Design review of a minibinder against a nitrogen regulatory IIA protein

The starting design is a helical minibinder of 91 residues that finds no reliable placement on its target, the nitrogen regulatory IIA component of the PTS system from Oxalobacteraceae. All structures and binding effects here are computed, and only experiments could confirm them.

Target sequence: MNTFSQYLLPENIFLDLRAANKLQAFALIAGLLERNCHINRALVYQKLYERENMDSTGLGSGVAIPHAQVAGIKQPIAAFVRLHAPLDFSAPDEQPVSELFVLLLPVRTTRDHLQILAELAGMLCDPQFRTGLGNAGDVSAVLQCLQKQTLAS

Starting design: MSQEEAFEIFFDLLHRMLKFVIEKDKDLVGILQKKARKLAEEFDYDEDEIDEEEYEALEEIFDELMRELYEESGGDEDLYDFLFGDEEDEQ

A model of the two together, with the target as the first chain:
């Protein structure tokens, strides 16, 4: 099981998030994570906004990895979001983003933090993974897709 | 500098590189994965601060990553500009 999915709870998989732009998406996600993980939504929004404003987290091919360090959490919190309509994230391929791999990190860094990025890189470069994820229509299917993906070395 | 600041710098740099290489070549992504793992091993997770020698060790790993990506790409000039873009072209 990869490290991203290790920290991804089923309640943090959101498959039809309706937002008008990326900042509204962050606000909605922060509210959902406050409900599900008992973290301060204003802080989550602020940290995601500040990180995104430094340099967009859009990767290309419809994917972004919004992430930030957030005080007050003891371990990473992951979320997967499929947007109802794709949003502009200023991705390098100029395509809008429809899927978000959200990652909140504790301020005290652990080995897992950089390892999550390395694992996401491997997963996202695999066409079978991207196709399987795109075809996953419910939370259970998405979770199975993410949990089944192993690191290629 | 704080460990938090150093981590954010290198995480951001790795993320920017991933944006460039993810659609180009699986071998480039493999190099990124290997070096991200090595960077993760170099952080001292029990300390709040990183001194100059610790930071230089992290930079050396990252410099090796940039050189390996450039070499594996066959000297791709777009990759060179991306890796070192926004710096002065003093060549």
């Amino acid at each position: 099981m990869n490290t991203f999915s290790q920290y991804l709870l089923p309640e943090n998989i959101f498959l039809d998030l309706r937002a008008a732009n990326k900042l509204q998406a962050f606000a909605l996600i922060a509210g959902l994570l406050e409900r599900n993980c008992h973290i301060n939504r204003a802080l989550v929004y602020q940290k995601l906004y500040e990180r995104e404003n430094m340099d967009s987290t859009g990767l290309g091919s419809g994917v972004a990895i919004p992430h930030a360090q957030v005080a007050g959490i003891k371990q990473p919190i992951a979320a997967f979001v499929r947007l109802h309509a794709p949003l502009d994230f200023s991705a390098p391929d100029e395509q809008p983003v429809s899927e978000l791999f959200v990652l909140l990190l504790p301020v005290r860094t652990t080995r897992d933090h950089l390892q999550i990025l390395a694992e996401l890189a491997g997963m996202l470069c695999d066409p079978q993974f991207r196709t399987g994820l795109g075809n996953a229509g419910d939370v259970s299917a998405v979770l199975q897709c993410l949990q089944k993906q192993t690191l290629a070395s | 500098m704080s460990q938090e600041e150093a981590f954010e710098i290198f995480f951001d740099l790795l993320h920017r590189m991933l944006k460039f290489v993810i659609e180009k070549d699986k071998d480039l992504v493999g190099i990124l994965q290997k070096k991200a793992r090595k960077l993760a091993e170099e952080f001292d997770y029990d300390e709040d601060e990183i001194d100059e020698e610790e930071y230089e060790a992290l930079e050396e790993i990252f410099d090796e990553l940039m050189r390996e990506l450039y070499e594996e790409s066959g000297g791709d000039e777009d990759l060179y500009d991306f890796l070192f873009g926004d710096e002065e072209d003093e060549q």

Each trial edits the parent, meaning the best binder so far, and is compared with it.

Trial 1. F7M replaces Phe7 in the binder's first helix, whose partners are unknown while the placement is uncertain. Predicted affinity falls. The variant does not settle on the target either, so contacts cannot explain the loss. Phe7 stays.

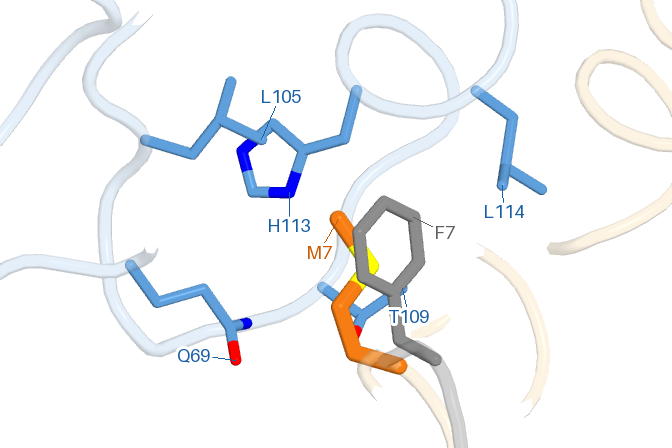
F7M near target Leu105, His113 and Leu114, with the old side chain in gray, the new one in orange and target residues in blue. Each close-up shows one of several predicted models, with close polar atoms joined by dashes; a bond that most other predictions lack is treated as absent in the text.

Trial 2. D12E lengthens an acidic side chain in helix 1, and D44P puts proline in a loop; neither aspartate has assignable contacts. The pair is predicted to be beneficial and gives the new parent. The binder now has a defined position, with Glu12 forming a salt bridge to target Arg51 and a hydrogen bond to target His67. Pro44 makes no lasting contact. Longer reach may help, as may a stiffer loop, but the two effects are not separated.

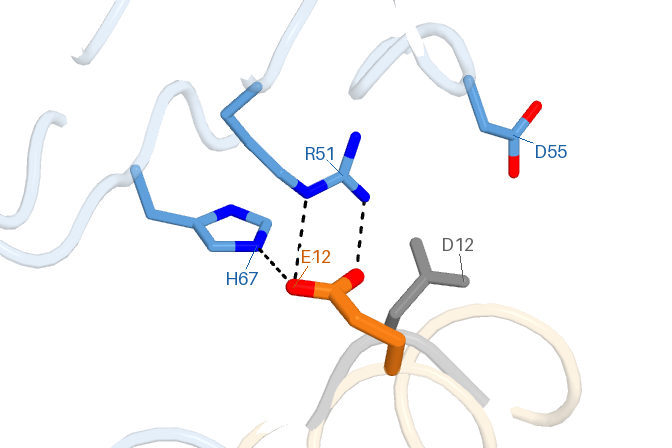
D12E with target Arg51, Asp55 and His67.

Trial 3. F11L removes a helix 1 ring that lies against target His67, Leu105, Leu114 and Leu117. Predicted affinity falls, and Phe11 is retained. With leucine, the binder can no longer be placed reliably. This largely hydrophobic patch probably needs the broad face of the ring to cover it.

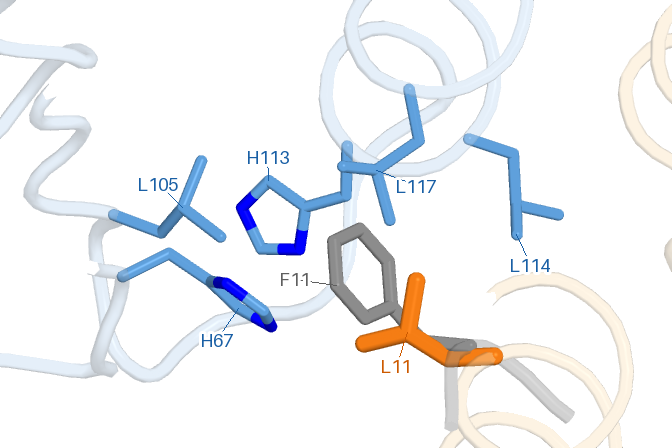
F11L among target His67, Leu105, Leu114 and Leu117.

Trial 4. L14R introduces a positive charge in helix 1, where Leu14 rests on target Leu117. The edit is predicted to be strongly deleterious and is dropped. The binding position again becomes uncertain. A long, charged side chain is likely a poor substitute for a compact hydrocarbon against a nonpolar partner.

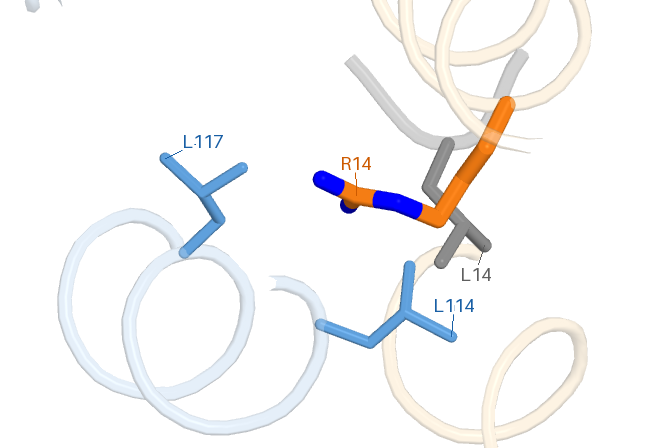
L14R beside target Leu114 and Leu117.

Trial 5. One helical turn further on, L18N changes a leucine that touches target Leu59 and Ala121. Predicted affinity falls, so the parent stands. No dependable arrangement emerges for the complex. Asparagine is polar, and would presumably give up water here without finding hydrogen bonds in return.

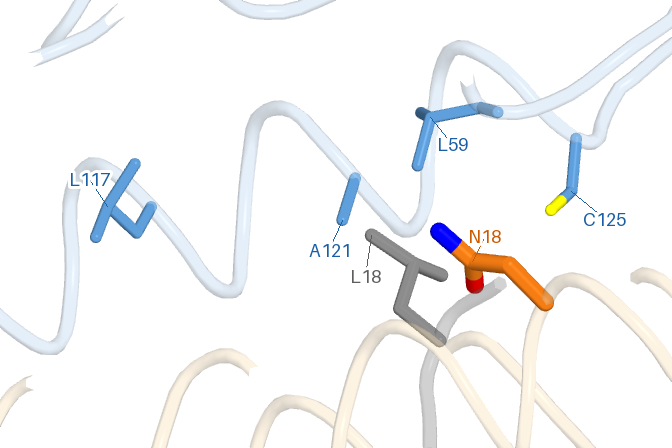
L18N with target Leu59, Leu117, Ala121 and Cys125.

Trial 6. L18M replaces the same leucine, in contact with target Leu59 and Ala121. Predicted affinity rises, and the edit is carried forward. Met18 keeps those partners and also reaches target Leu117, Leu120, Leu124 and Cys125, suggesting that a longer, flexible nonpolar chain fills this hollow better. Nearby, binder Val21 meets target Cys125 and binder Ile22 meets target Leu59, although the salt bridge from binder Glu23 to target Arg130 is lost.

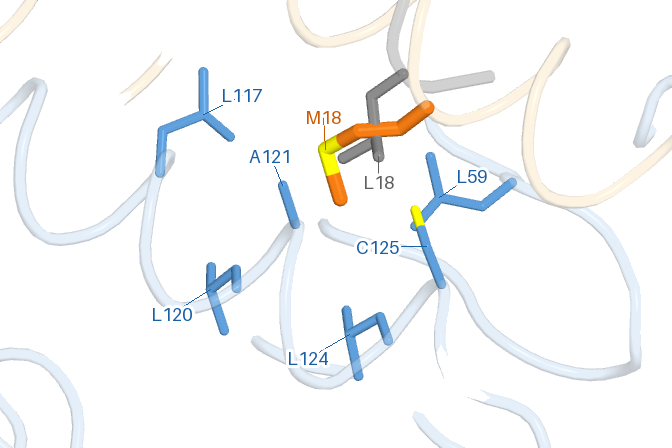
L18M among target Leu59, Leu117, Leu120, Ala121, Leu124 and Cys125.

Trial 7. I22F places a ring in helix 1, where Ile22 lies against target Leu59, Gly60 and Cys125. It is predicted to be deleterious, and isoleucine stays. Phe22 adds target Ser61, Leu124 and Arg130, but binder Arg16 loses its salt bridge to target Asp55, and binder Val21 and Leu32 lose packing. The bulkier side chain may gain its own contacts by displacing others.

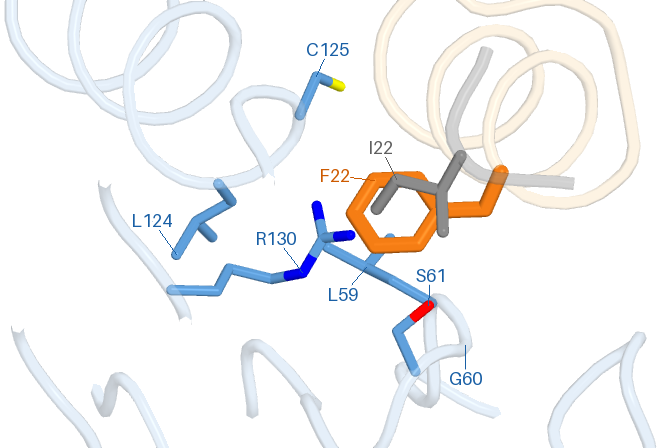
I22F near target Leu59, Gly60, Ser61, Leu124, Cys125 and Arg130.

Trial 8. H15M exchanges a helix 1 histidine that hydrogen bonds to target Arg51 and touches target Thr57 and Ile65. Predicted affinity rises, and Met15 joins the parent. It gives up the hydrogen bond, keeps the packing and adds target Leu59 and His67, while binder Met18 slips off target Leu120. A pliable hydrophobic chain seems to be worth more here than the polar bond it replaces.

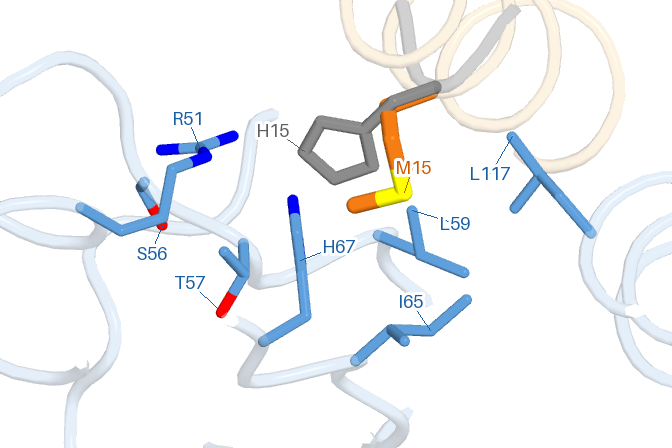
H15M with target Arg51, Thr57, Leu59, Ile65 and His67.

Trial 9. In helix 2, A40I enlarges an alanine that sits against target Leu114 and Gln115. Predicted affinity falls, and Ala40 remains. Ile40 also reaches target Arg111, but contacts shift along helix 1: despite some gains, binder Met15 leaves target Ile65 and binder Arg16 loses its bridge to target Asp55. A small residue may be needed for both helices to seat well.

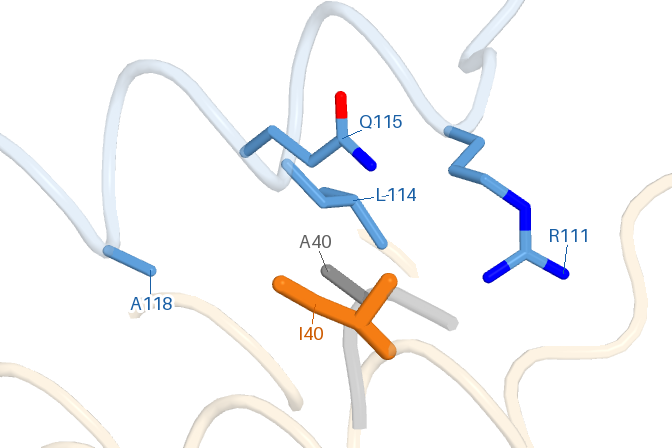
A40I beside target Arg111, Leu114 and Gln115.

Trial 10. I22Y and F82V come together. Ile22 touches target Leu59, Gly60 and Cys125, while Phe82 in helix 4 leans on target Pro92. Predicted affinity falls sharply, and neither edit is kept. Tyr22 adds packing and a hydrogen bond to the backbone of target Gly60, whereas Val82 has no persistent partner. Crowding by a ring at position 22, loss of the proline contact, or both could be responsible.

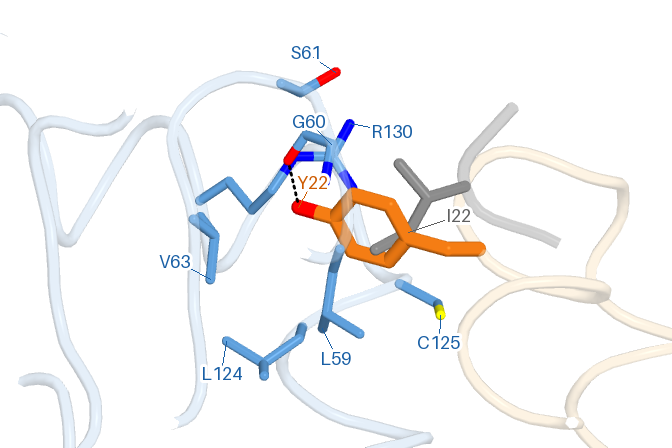
I22Y with target Leu59, Gly60, Ser61, Leu124 and Cys125.

Trial 11. R37E reverses the charge of a helix 2 arginine that forms a salt bridge with target Glu119. The edit is predicted to be neutral, and the parent keeps Arg37. Glu37 loses the bridge and rests against target Ala118. The ion pair apparently contributes little, as is common where water competes for the charges.

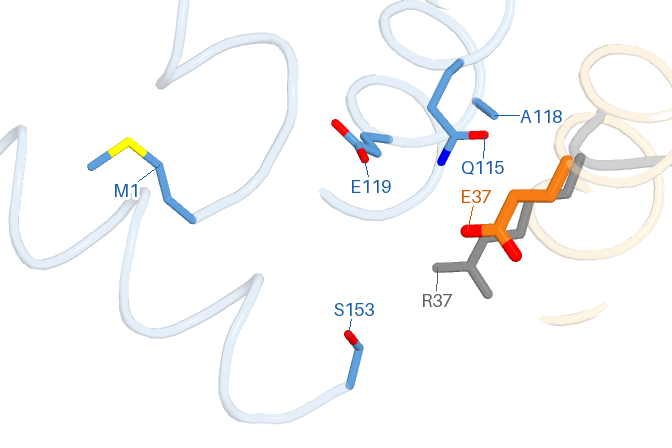
R37E near target Gln115, Ala118 and Glu119.

Trial 12. L14E is combined with R37E, altering the leucine on target Leu117 and the arginine paired with target Glu119. Together they are predicted to be deleterious, and the parent is unchanged. Glu14 still contacts target Leu117, while Glu37 only grazes target Ala118 and Leu151. Since R37E alone makes little difference, L14E is the likelier cause, plausibly because it sets a charge against a hydrophobic surface.

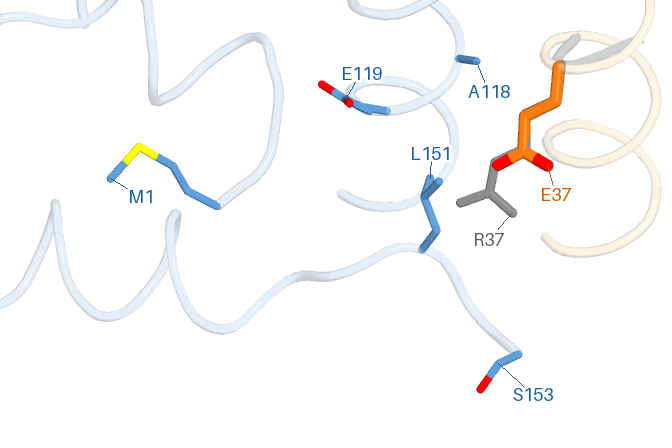
R37E with target Ala118, Glu119 and Leu151.

Trial 13. E12Q removes the charge from Glu12, which pairs with target Arg51 but also lies close to the negative target Asp55. Predicted affinity falls, so glutamate stays. Gln12 hydrogen bonds to target Asp55, and the salt bridge is gone. The two side chains are nearly the same size, which suggests that attraction to the arginine outweighs repulsion from the aspartate.

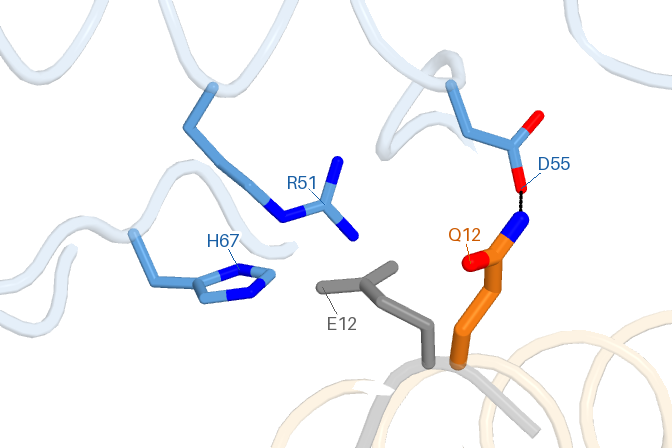
E12Q beside target Arg51, Asp55 and His67.

Trial 14. A40E puts an acid in place of the alanine facing target Leu114 and Gln115. This is predicted to be deleterious and is not adopted. Glu40 gains a salt bridge to target Arg111 and a hydrogen bond to target Gln115, so the contacts alone do not explain the result. As with isoleucine, added bulk may be the difficulty.

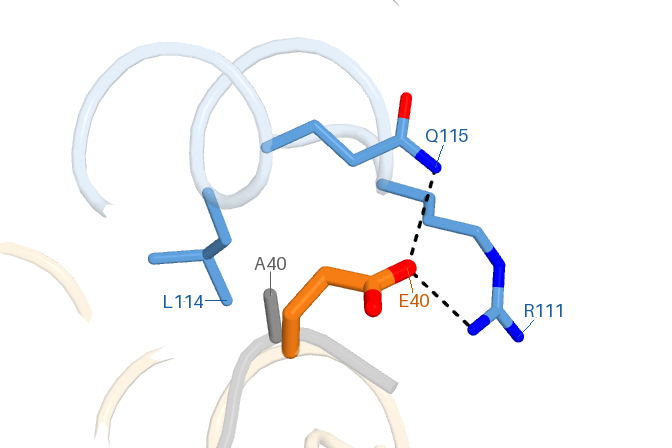
A40E with target Arg111, Leu114 and Gln115.

Trial 15. L14W brings a large aromatic group to the spot where Leu14 meets target Leu117. Predicted affinity falls, and leucine is retained. Trp14 holds that contact and adds a hydrogen bond to the same residue's backbone, but binder Met18 and Val21 leave target Cys125, and binder Ile22 leaves target Gly60. Taken with the charged variants, this points to a site that needs both moderate size and nonpolar character.

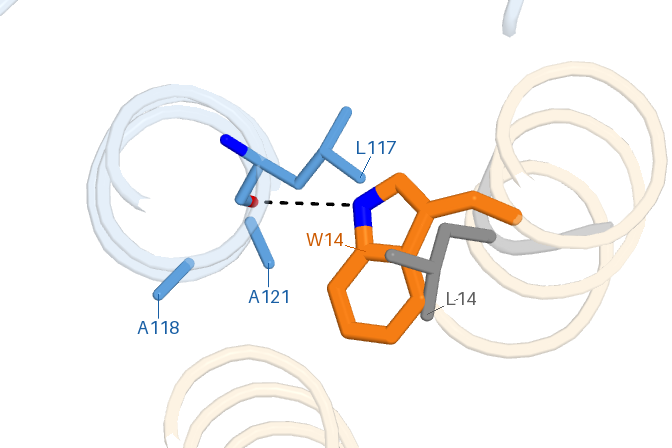
L14W near target Leu117, Ala118 and Ala121.

Trial 16. Q33L replaces a helix 2 glutamine that touches target Gly122 and hydrogen bonds to target Glu119 and the backbone of target Ala118. Predicted affinity falls steeply, and Gln33 stays. Leu33 lies against target Ala118 and Gly122 but cannot form either bond, and binder Met15 and Met18 lose some packing. The amide probably helps hold the binder in register.

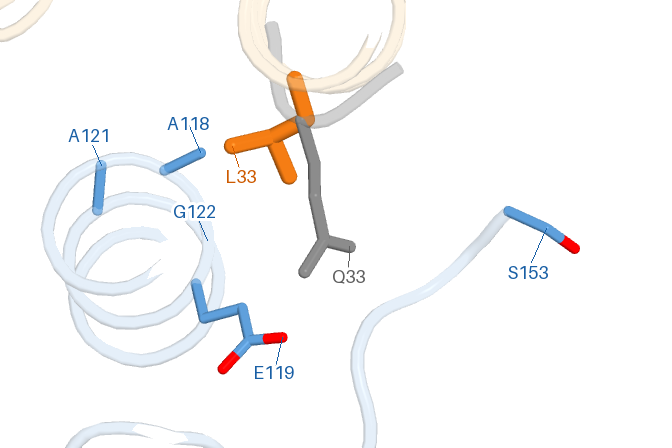
Q33L with target Ala118, Glu119 and Gly122.

Trial 17. E23R reverses a helix 1 charge that just brushes target Asp93, while E47D shortens a loop residue with no regular target partner. Predicted affinity rises, and both edits enter the parent. Arg23 rests against target Asp93, though without a salt bridge, and binder Ile22 gains target Arg130. Asp47 remains unengaged. Better charge matching at position 23 is a plausible reason, but neither edit is tested alone.

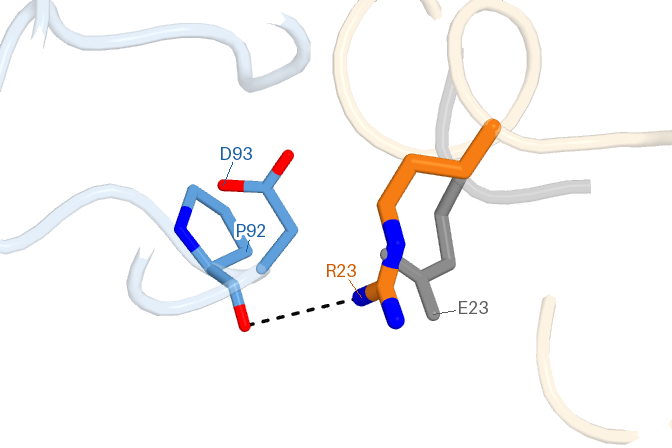
E23R beside target Pro92 and Asp93.

Trial 18. E8S shortens a helix 1 glutamate in marginal contact with target Gln69, and L58V trims a helix 3 leucine with no consistent target contact. The pair is predicted to be strongly deleterious and is discarded. Neither new residue engages the target, so direct contacts offer little explanation. Elsewhere, binder Phe11, Glu12 and Met15 lose contacts with target Leu114, His67 and Leu117, respectively. Serine and valine favor helices less than the residues they replace, so either might disturb the fold.

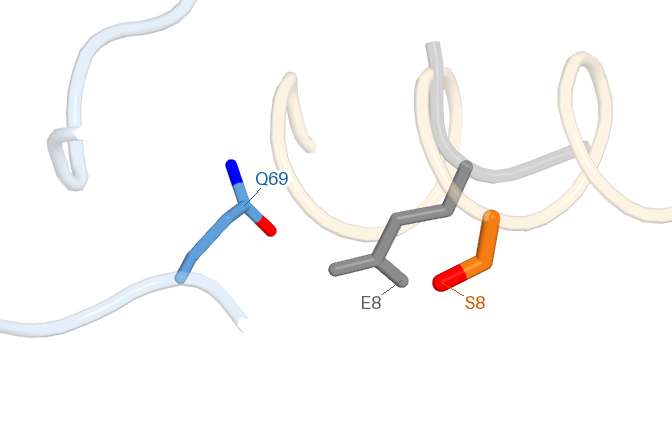
E8S with target Gln69.

The best design overall comes from trial 17 and carries D12E, H15M, L18M, E23R, D44P and E47D. Its predicted affinity is far above that of the start, and its interface is modelled with confidence.

Final design: MSQEEAFEIFFELLMRMMKFVIRKDKDLVGILQKKARKLAEEFPYDDDEIDEEEYEALEEIFDELMRELYEESGGDEDLYDFLFGDEEDEQ

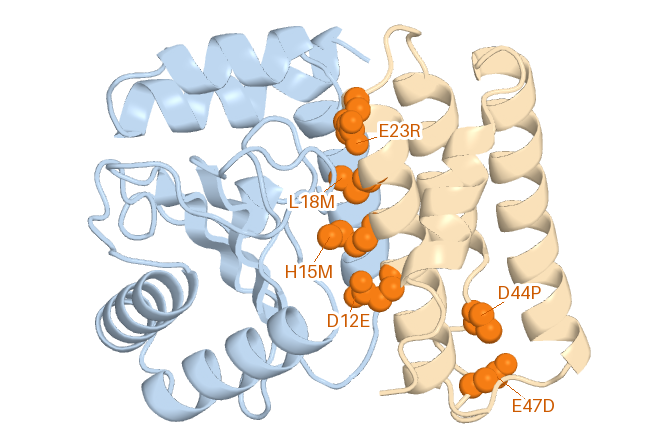
The final complex, with the target in pale blue, the binder in pale orange and side chains that differ from the start as orange spheres.

The predictions favor a binder that lays a hydrophobic helical face across target Leu59, Ile65, Leu105, Leu114, Leu117, Ala121 and Cys125. On the binder, that means phenylalanine at positions 7 and 11, flexible methionine at 15 and 18, and medium aliphatic side chains at 14 and 22. Polar anchors complete the fit: a glutamate at binder position 12 for target Arg51 and His67, and a glutamine at 33 for target Glu119. Alanine is preferred at binder position 40, while the charge at 37 seems to matter little. Binder Arg23 near target Asp93 and binder Phe82 on target Pro92 are reasonable to keep, though the evidence for each comes from paired edits.

The predictions disfavor charge or a large ring at binder position 14, a short polar residue at 18, aromatics at 22, extra bulk at 40, and loss of the charge at 12 or the amide at 33. They also suggest caution with helix residues outside the interface. Above all, they favor a good fit across the whole binding face, since a larger side chain can gain local contacts and still lower predicted affinity.